# Engineering a nanobody against antibiotic biosynthesis monooxygenase

The target was antibiotic biosynthesis monooxygenase from Pseudomonadota: MFLAMNRFQVIKDKAGDFEAMWLGRDSDLPNNPGFVEFRLLRGPEHEDYILYASHTFWESEADFVTWTKSESFRKAHKNAGKASDPVTIGHPNFESFETLQTIGKSGG

The starting nanobody, numbered sequentially along its chain, was: EVQLLESGGGEVQPGGSLRLSCAASGFTLDDAFVSWYRQAPGKQREWVSTIWPGGQAYYAESVKGRFTISRDNAKNTLYLQMSSLRAEDTAVYYCAKPRRATNSKDVDELAYWGQGTLVTVKP

Predicted structure:
């Protein structure tokens, strides 16, 4: 399983706008082949920003790459970096990870 | 084997333009994160720009609005179009491909690098 992770430095007084933008969207993400799960995460507050992260799990890196080349991706990111009143400091940091182990809750 | 070969450097007057090329082999450019970096004499290497699979592009603040990263997938070649060049843009320019998908500025140890191409902006 492949993890695509973005970390966002969200301007403190814009945190409500950032959350509203994500939580109010009608995402096409679940319709993409190989999509597994998405999580939007609120992290710690720093002096000049609040850290947020997105975790997107894909069955494979190839599925992620295919998504980044898709019209679905292009539509979701068409206004990236063009806002006259930005919500984040700079662009998100993108990192990727190969899952080496998954341990679930003991099921009974 | 992954190889990157930069070309297009040279001397230019302030305010001038240059287009750098990076011929890639051993991987499909359209499937990768690929970046330009530069290193001025006596300074640390600095990130310039990154392009994602599918074409989304990001720039360092110092070059935003003056430089454009692009690629030609048919030729498997990455480009950096530089305009409004200044003396502080004088550097050796490198293209780089990280081993793992990332837009991180600190990818240098495990990335594949080209040999570099020198850009000199005359004083």

Every structure and binding outcome here came from prediction, and none was measured.

## 1. N103F

The takeaway for N103F, in the nanobody's CDR3, was that predicted binding held steady, leaving the starting design as the baseline. N103 had hydrogen-bonded to the backbone of target P92 and F94. Phenylalanine lost those bonds but still lay against F94, and its backbone bonded to target S96. Other contacts also shifted, so gains may have offset losses.

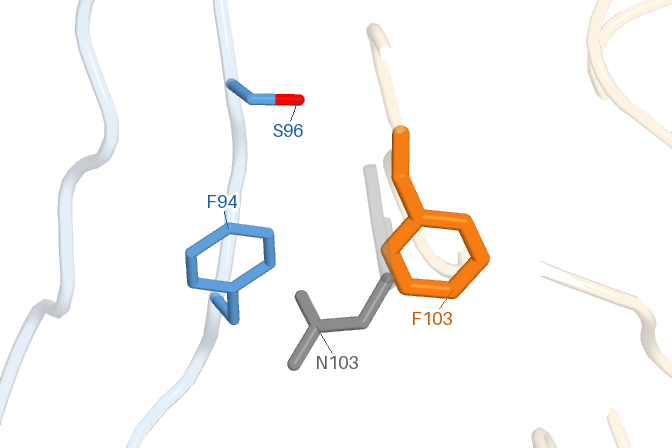
N103F is shown with target F94 and S96, with the old side chain overlaid in gray, the new one in orange and target residues in blue. The close-ups each come from a single predicted structure, whose polar contacts are dashed; only those that persist from model to model count as bonds in the text.

## 2. D30L

Compared with the baseline, the CDR1 swap D30L was predicted to be equivalent, and it was not kept. Leucine gave up a salt bridge to target K69 but still touched that lysine, while binder P53 gained contact with target V65. The salt bridge thus appeared replaceable.

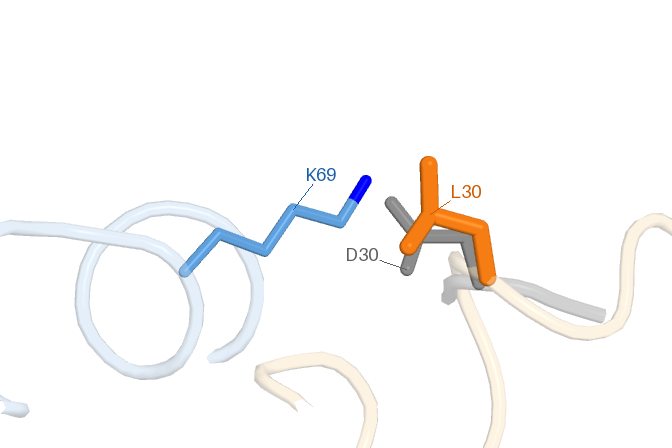
D30L is shown with target K69.

## 3. G54L

For G54L, in CDR2, the computed verdict was strongly detrimental. G54 had only grazed target T68 and K69, and the variant could not be placed reliably on the target. Leucine may have crowded the target helix or strained a turn that needed glycine's flexibility.

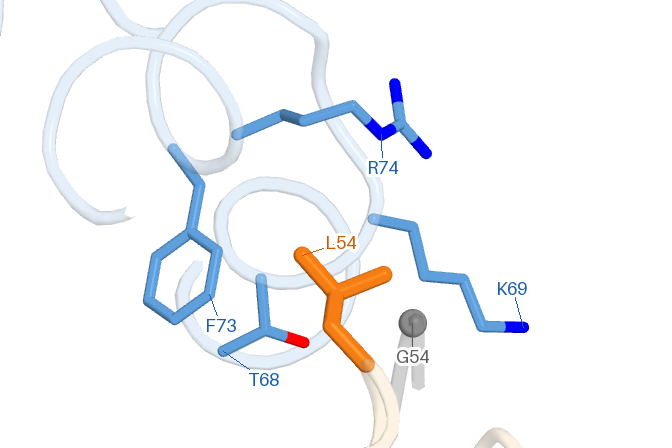
G54L is shown with target T68, K69, F73 and R74.

## 4. W52S

With W52S, also in CDR2, predicted binding deteriorated sharply. W52 had rested against target F73 and F94, bridging a helix and a strand. The variant gave no dependable complex, probably because a small polar serine could not cover those aromatic rings.

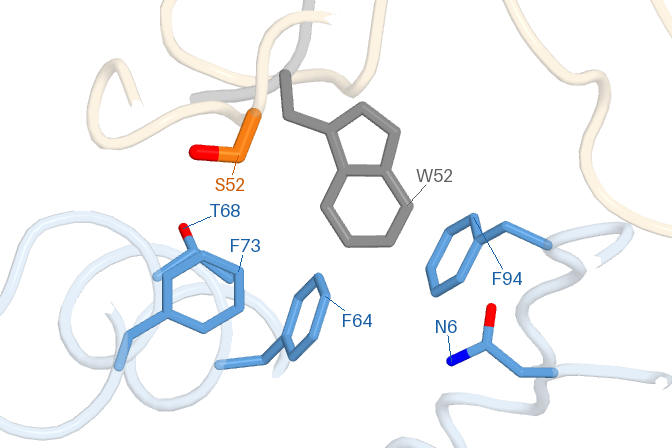
W52S is shown with target N6, F64, T68, F73 and F94.

## 5. D31E and G54E

Against the baseline, D31E in CDR1 with G54E in CDR2 was modelled as far worse. D31 had touched target V65 and formed a salt bridge with target K69, but the variant's placement was uncertain. D31E preserved the charge, whereas G54E added bulk and charge beside the target helix. Crowding would fit the G54L result, although neither swap was tested alone.

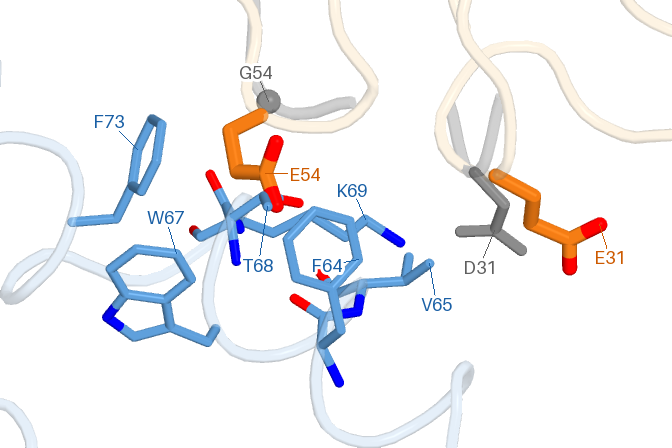
D31E and G54E are overlaid on the baseline pose with target F64, V65, W67, T68, K69 and F73.

## 6. W52F and T102I

The variant pairing W52F in CDR2 with T102I in CDR3 was judged highly detrimental to predicted binding. No convincing arrangement emerged. Phenylalanine offered target F73 and F94 a smaller ring, and isoleucine lacked the hydroxyl through which T102 had bonded to the target F94 backbone. Either loss could have mattered.

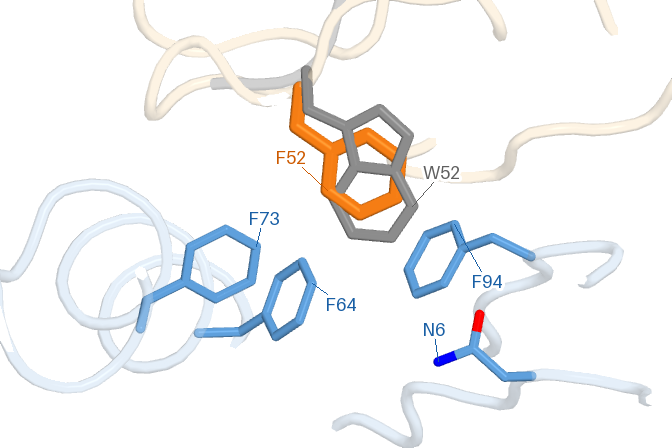
W52F is shown with target N6, F64, F73 and F94.

## 7. R100D

The takeaway for R100D, in CDR3, was a steep fall in expected binding. R100 had lain against target S96, and the variant had no well-defined binding position. Reversing the charge may have introduced repulsion from nearby target E98.

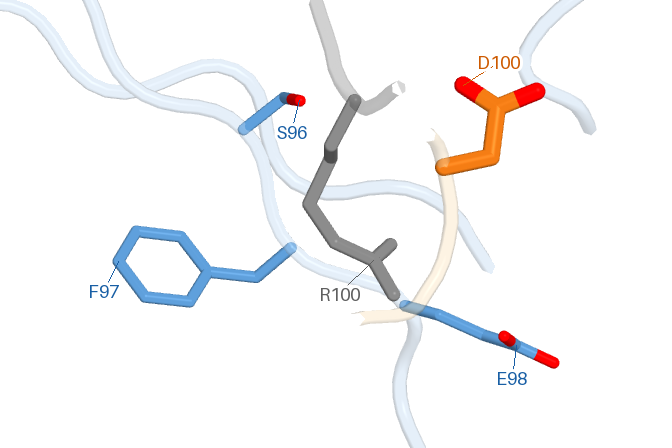
R100D is overlaid on the baseline pose with target S96, F97 and E98.

## 8. G54S and N103I

Relative to the baseline, G54S in CDR2 with N103I in CDR3 was predicted to be worse. Serine reached target T68 and F73, while isoleucine still touched target F94 but lost asparagine's hydrogen bonds. Among other shifts, binder A101 lost its backbone pairing with target S96. The added contacts apparently did not repay the lost strand bonds, though the swaps' effects could not be separated.

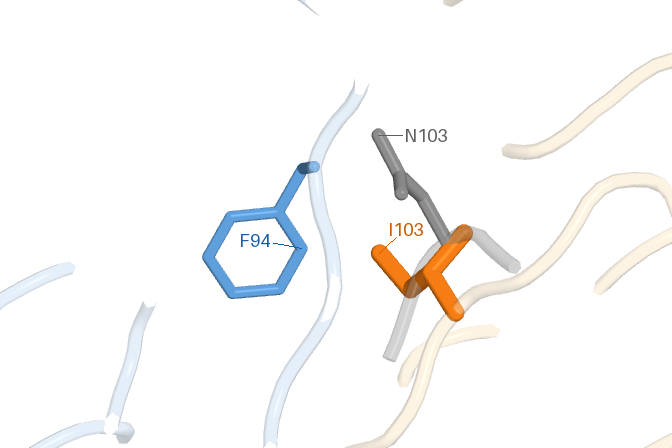
N103I is shown with target F94, with the old binder overlaid on the new pose.

## 9. F33Y and P53N

For F33Y in CDR1 with P53N in CDR2, the modelled verdict was severely detrimental. F33 had leaned on target F94, and P53 had brushed target V65, T68 and K69. Both swaps added polarity, and one removed proline's rigidity, but without a trustworthy complex the cause remained open.

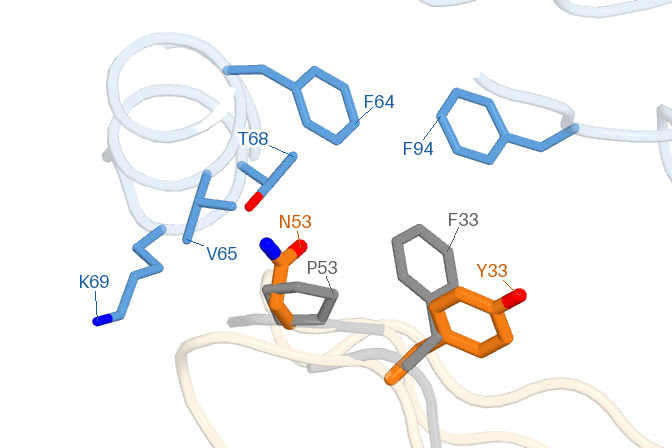
F33Y and P53N are overlaid on the baseline pose with target F64, V65, T68, K69 and F94.

## 10. A101P

With A101P, in CDR3, predicted binding improved, and this variant became the baseline. Alanine had engaged target S96 through backbone hydrogen bonds. Proline, which has no amide hydrogen, lost the backbone-to-backbone bond but kept the other and nestled among target F2, E61, F94 and S96. Its ring probably filled a partly aromatic hollow and may also have stiffened the loop.

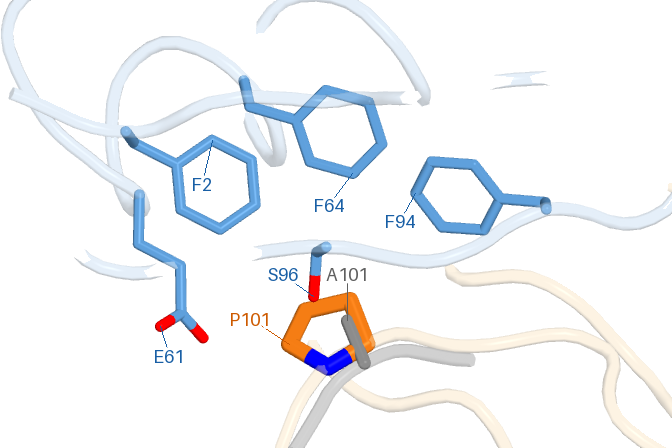
A101P is shown with target F2, E61, F64, F94 and S96.

## 11. Y58N

Set against the new baseline, the CDR2 swap Y58N was computed to be better and was carried forward. Y58 had touched target H91 in the starting design but had no consistent partner once A101P was present. Asparagine restored that contact, perhaps because a smaller polar side chain fitted more easily beside the histidine.

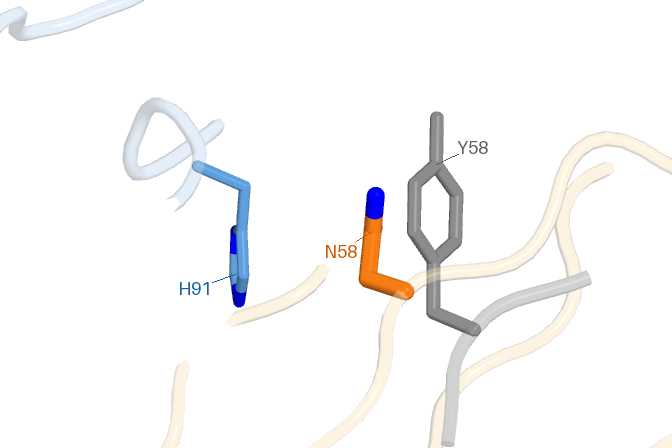
Y58N is shown with target H91.

## 12. F33Y and Y59Q

Combining F33Y in CDR1 with Y59Q in CDR2 was judged very damaging to predicted binding. F33 had by now contacted both target F64 and F94, whereas tyrosine kept only F94. Binder position 59 lost its faint touch on target H91, and framework W47 also lost contact with that histidine. Both variants containing F33Y fared badly, suggesting that a hydroxyl suited this nonpolar patch poorly, but the swap was never isolated.

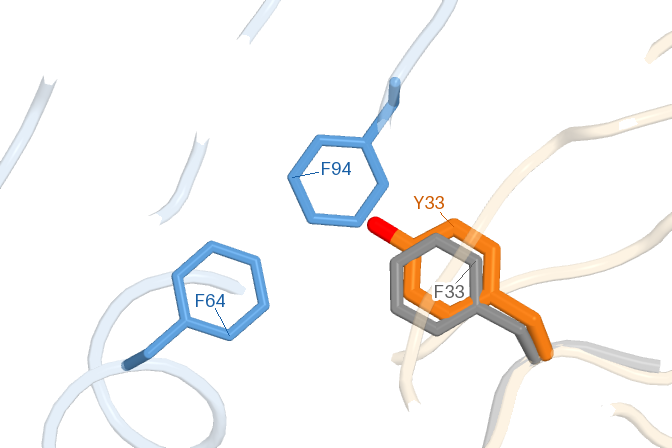
F33Y is shown with target F64 and F94.

## 13. T102E and N103I

The takeaway for the CDR3 pair T102E and N103I was that expected binding deteriorated greatly. Glutamate lost threonine's bond to the target F94 backbone and only skimmed the strand. Isoleucine retained packing and backbone pairing with target F94 but lost the side-chain bonds to target H91, P92 and F94. The strand edge seemed to need short polar partners.

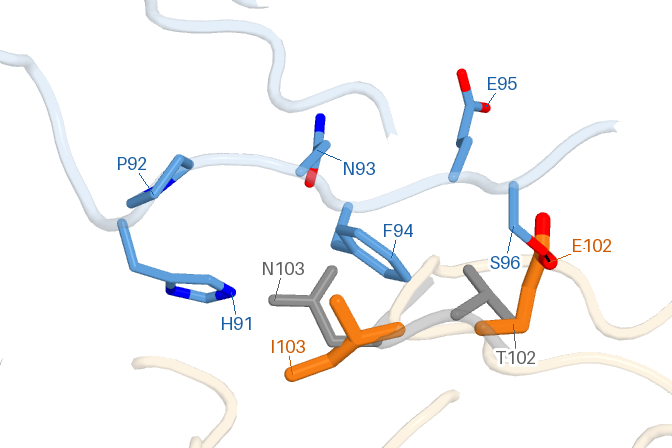
T102E and N103I are shown with target H91, P92, N93, F94, E95 and S96.

## 14. F33P and P53V

Compared with the baseline, F33P in CDR1 with P53V in CDR2 was predicted to be far worse. F33 had covered target F64 and F94, and P53 had sat against target V65 and K69. The variant found no reliable orientation. Losing an aromatic ring, or reshaping the loops by adding one proline and removing another, could have been responsible.

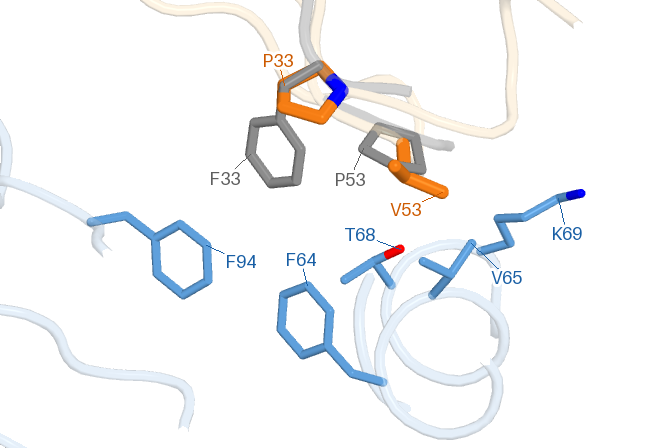
F33P and P53V are overlaid on the baseline pose with target F64, V65, T68, K69 and F94.

## 15. D31N and Q56L

For D31N in CDR1 with Q56L in CDR2, the computed verdict was beneficial, and both swaps joined the baseline. N31 stayed against target V65 and replaced the salt bridge to target K69 with a hydrogen bond. L56, like the glutamine before it, touched target F73. Leucine plausibly made a better nonpolar partner for that ring, but neither swap could be credited alone.

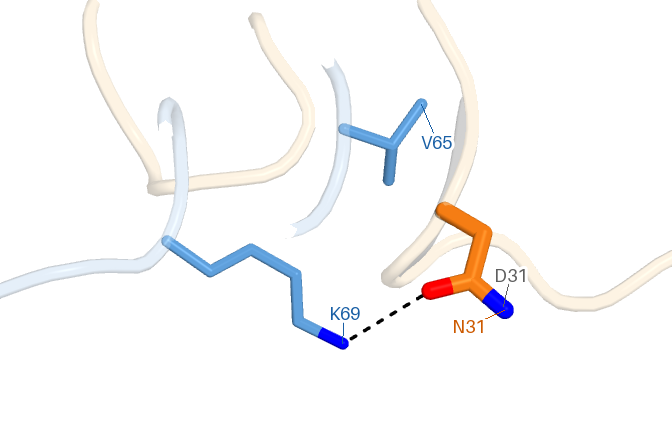
D31N is shown with target V65 and K69.

## 16. D30Y and R100F

With D30Y in CDR1 and R100F in CDR3, predicted binding dropped steeply. The swaps removed the charges behind salt bridges to target K69 and E98, respectively, and no credible complex was obtained. Since D30L had been tolerated and R100D had not, losing arginine was the likelier cause, though this was unproven.

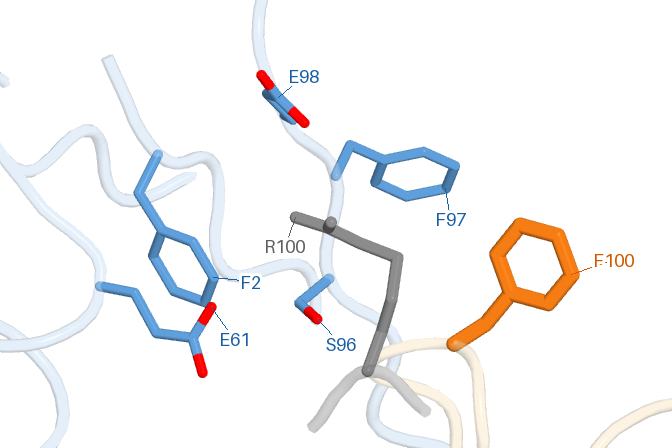
R100F is overlaid on the baseline pose with target F2, E61, S96, F97 and E98.

## The resulting design and the target's preferences

The best design carried D31N, Q56L, Y58N and A101P. It was predicted to bind far better than the starting nanobody, with a confidently modelled interface.

Its sequence was: EVQLLESGGGEVQPGGSLRLSCAASGFTLDNAFVSWYRQAPGKQREWVSTIWPGGLANYAESVKGRFTISRDNAKNTLYLQMSSLRAEDTAVYYCAKPRRPTNSKDVDELAYWGQGTLVTVKP

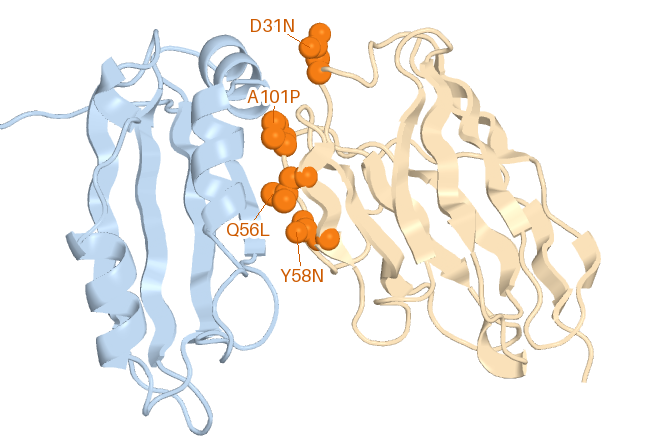
The whole final complex is shown with the target in pale blue, the binder in pale orange and the changed side chains as orange spheres.

The predictions favored an aromatic core, with binder F33 and W52 covering target F64, F73 and F94. In CDR3, they favored proline at 101 for packing, short hydrogen-bonding side chains at 102 and 103 along the target backbone, and arginine at 100 opposite target E98. Phenylalanine at 103 was tolerated in the starting design.

Around that core, the preferred binder placed a compact polar N58 by target H91, a nonpolar L56 on target F73, and N31 and P53 against target V65 and K69. Individual salt bridges to that lysine appeared dispensable. The predictions argued against enlarging binder G54, shrinking W52 or reversing the charge at 100. Less certainly, because the evidence came from paired swaps, they also discouraged replacing binder F33, P53 or T102, or putting isoleucine at 103.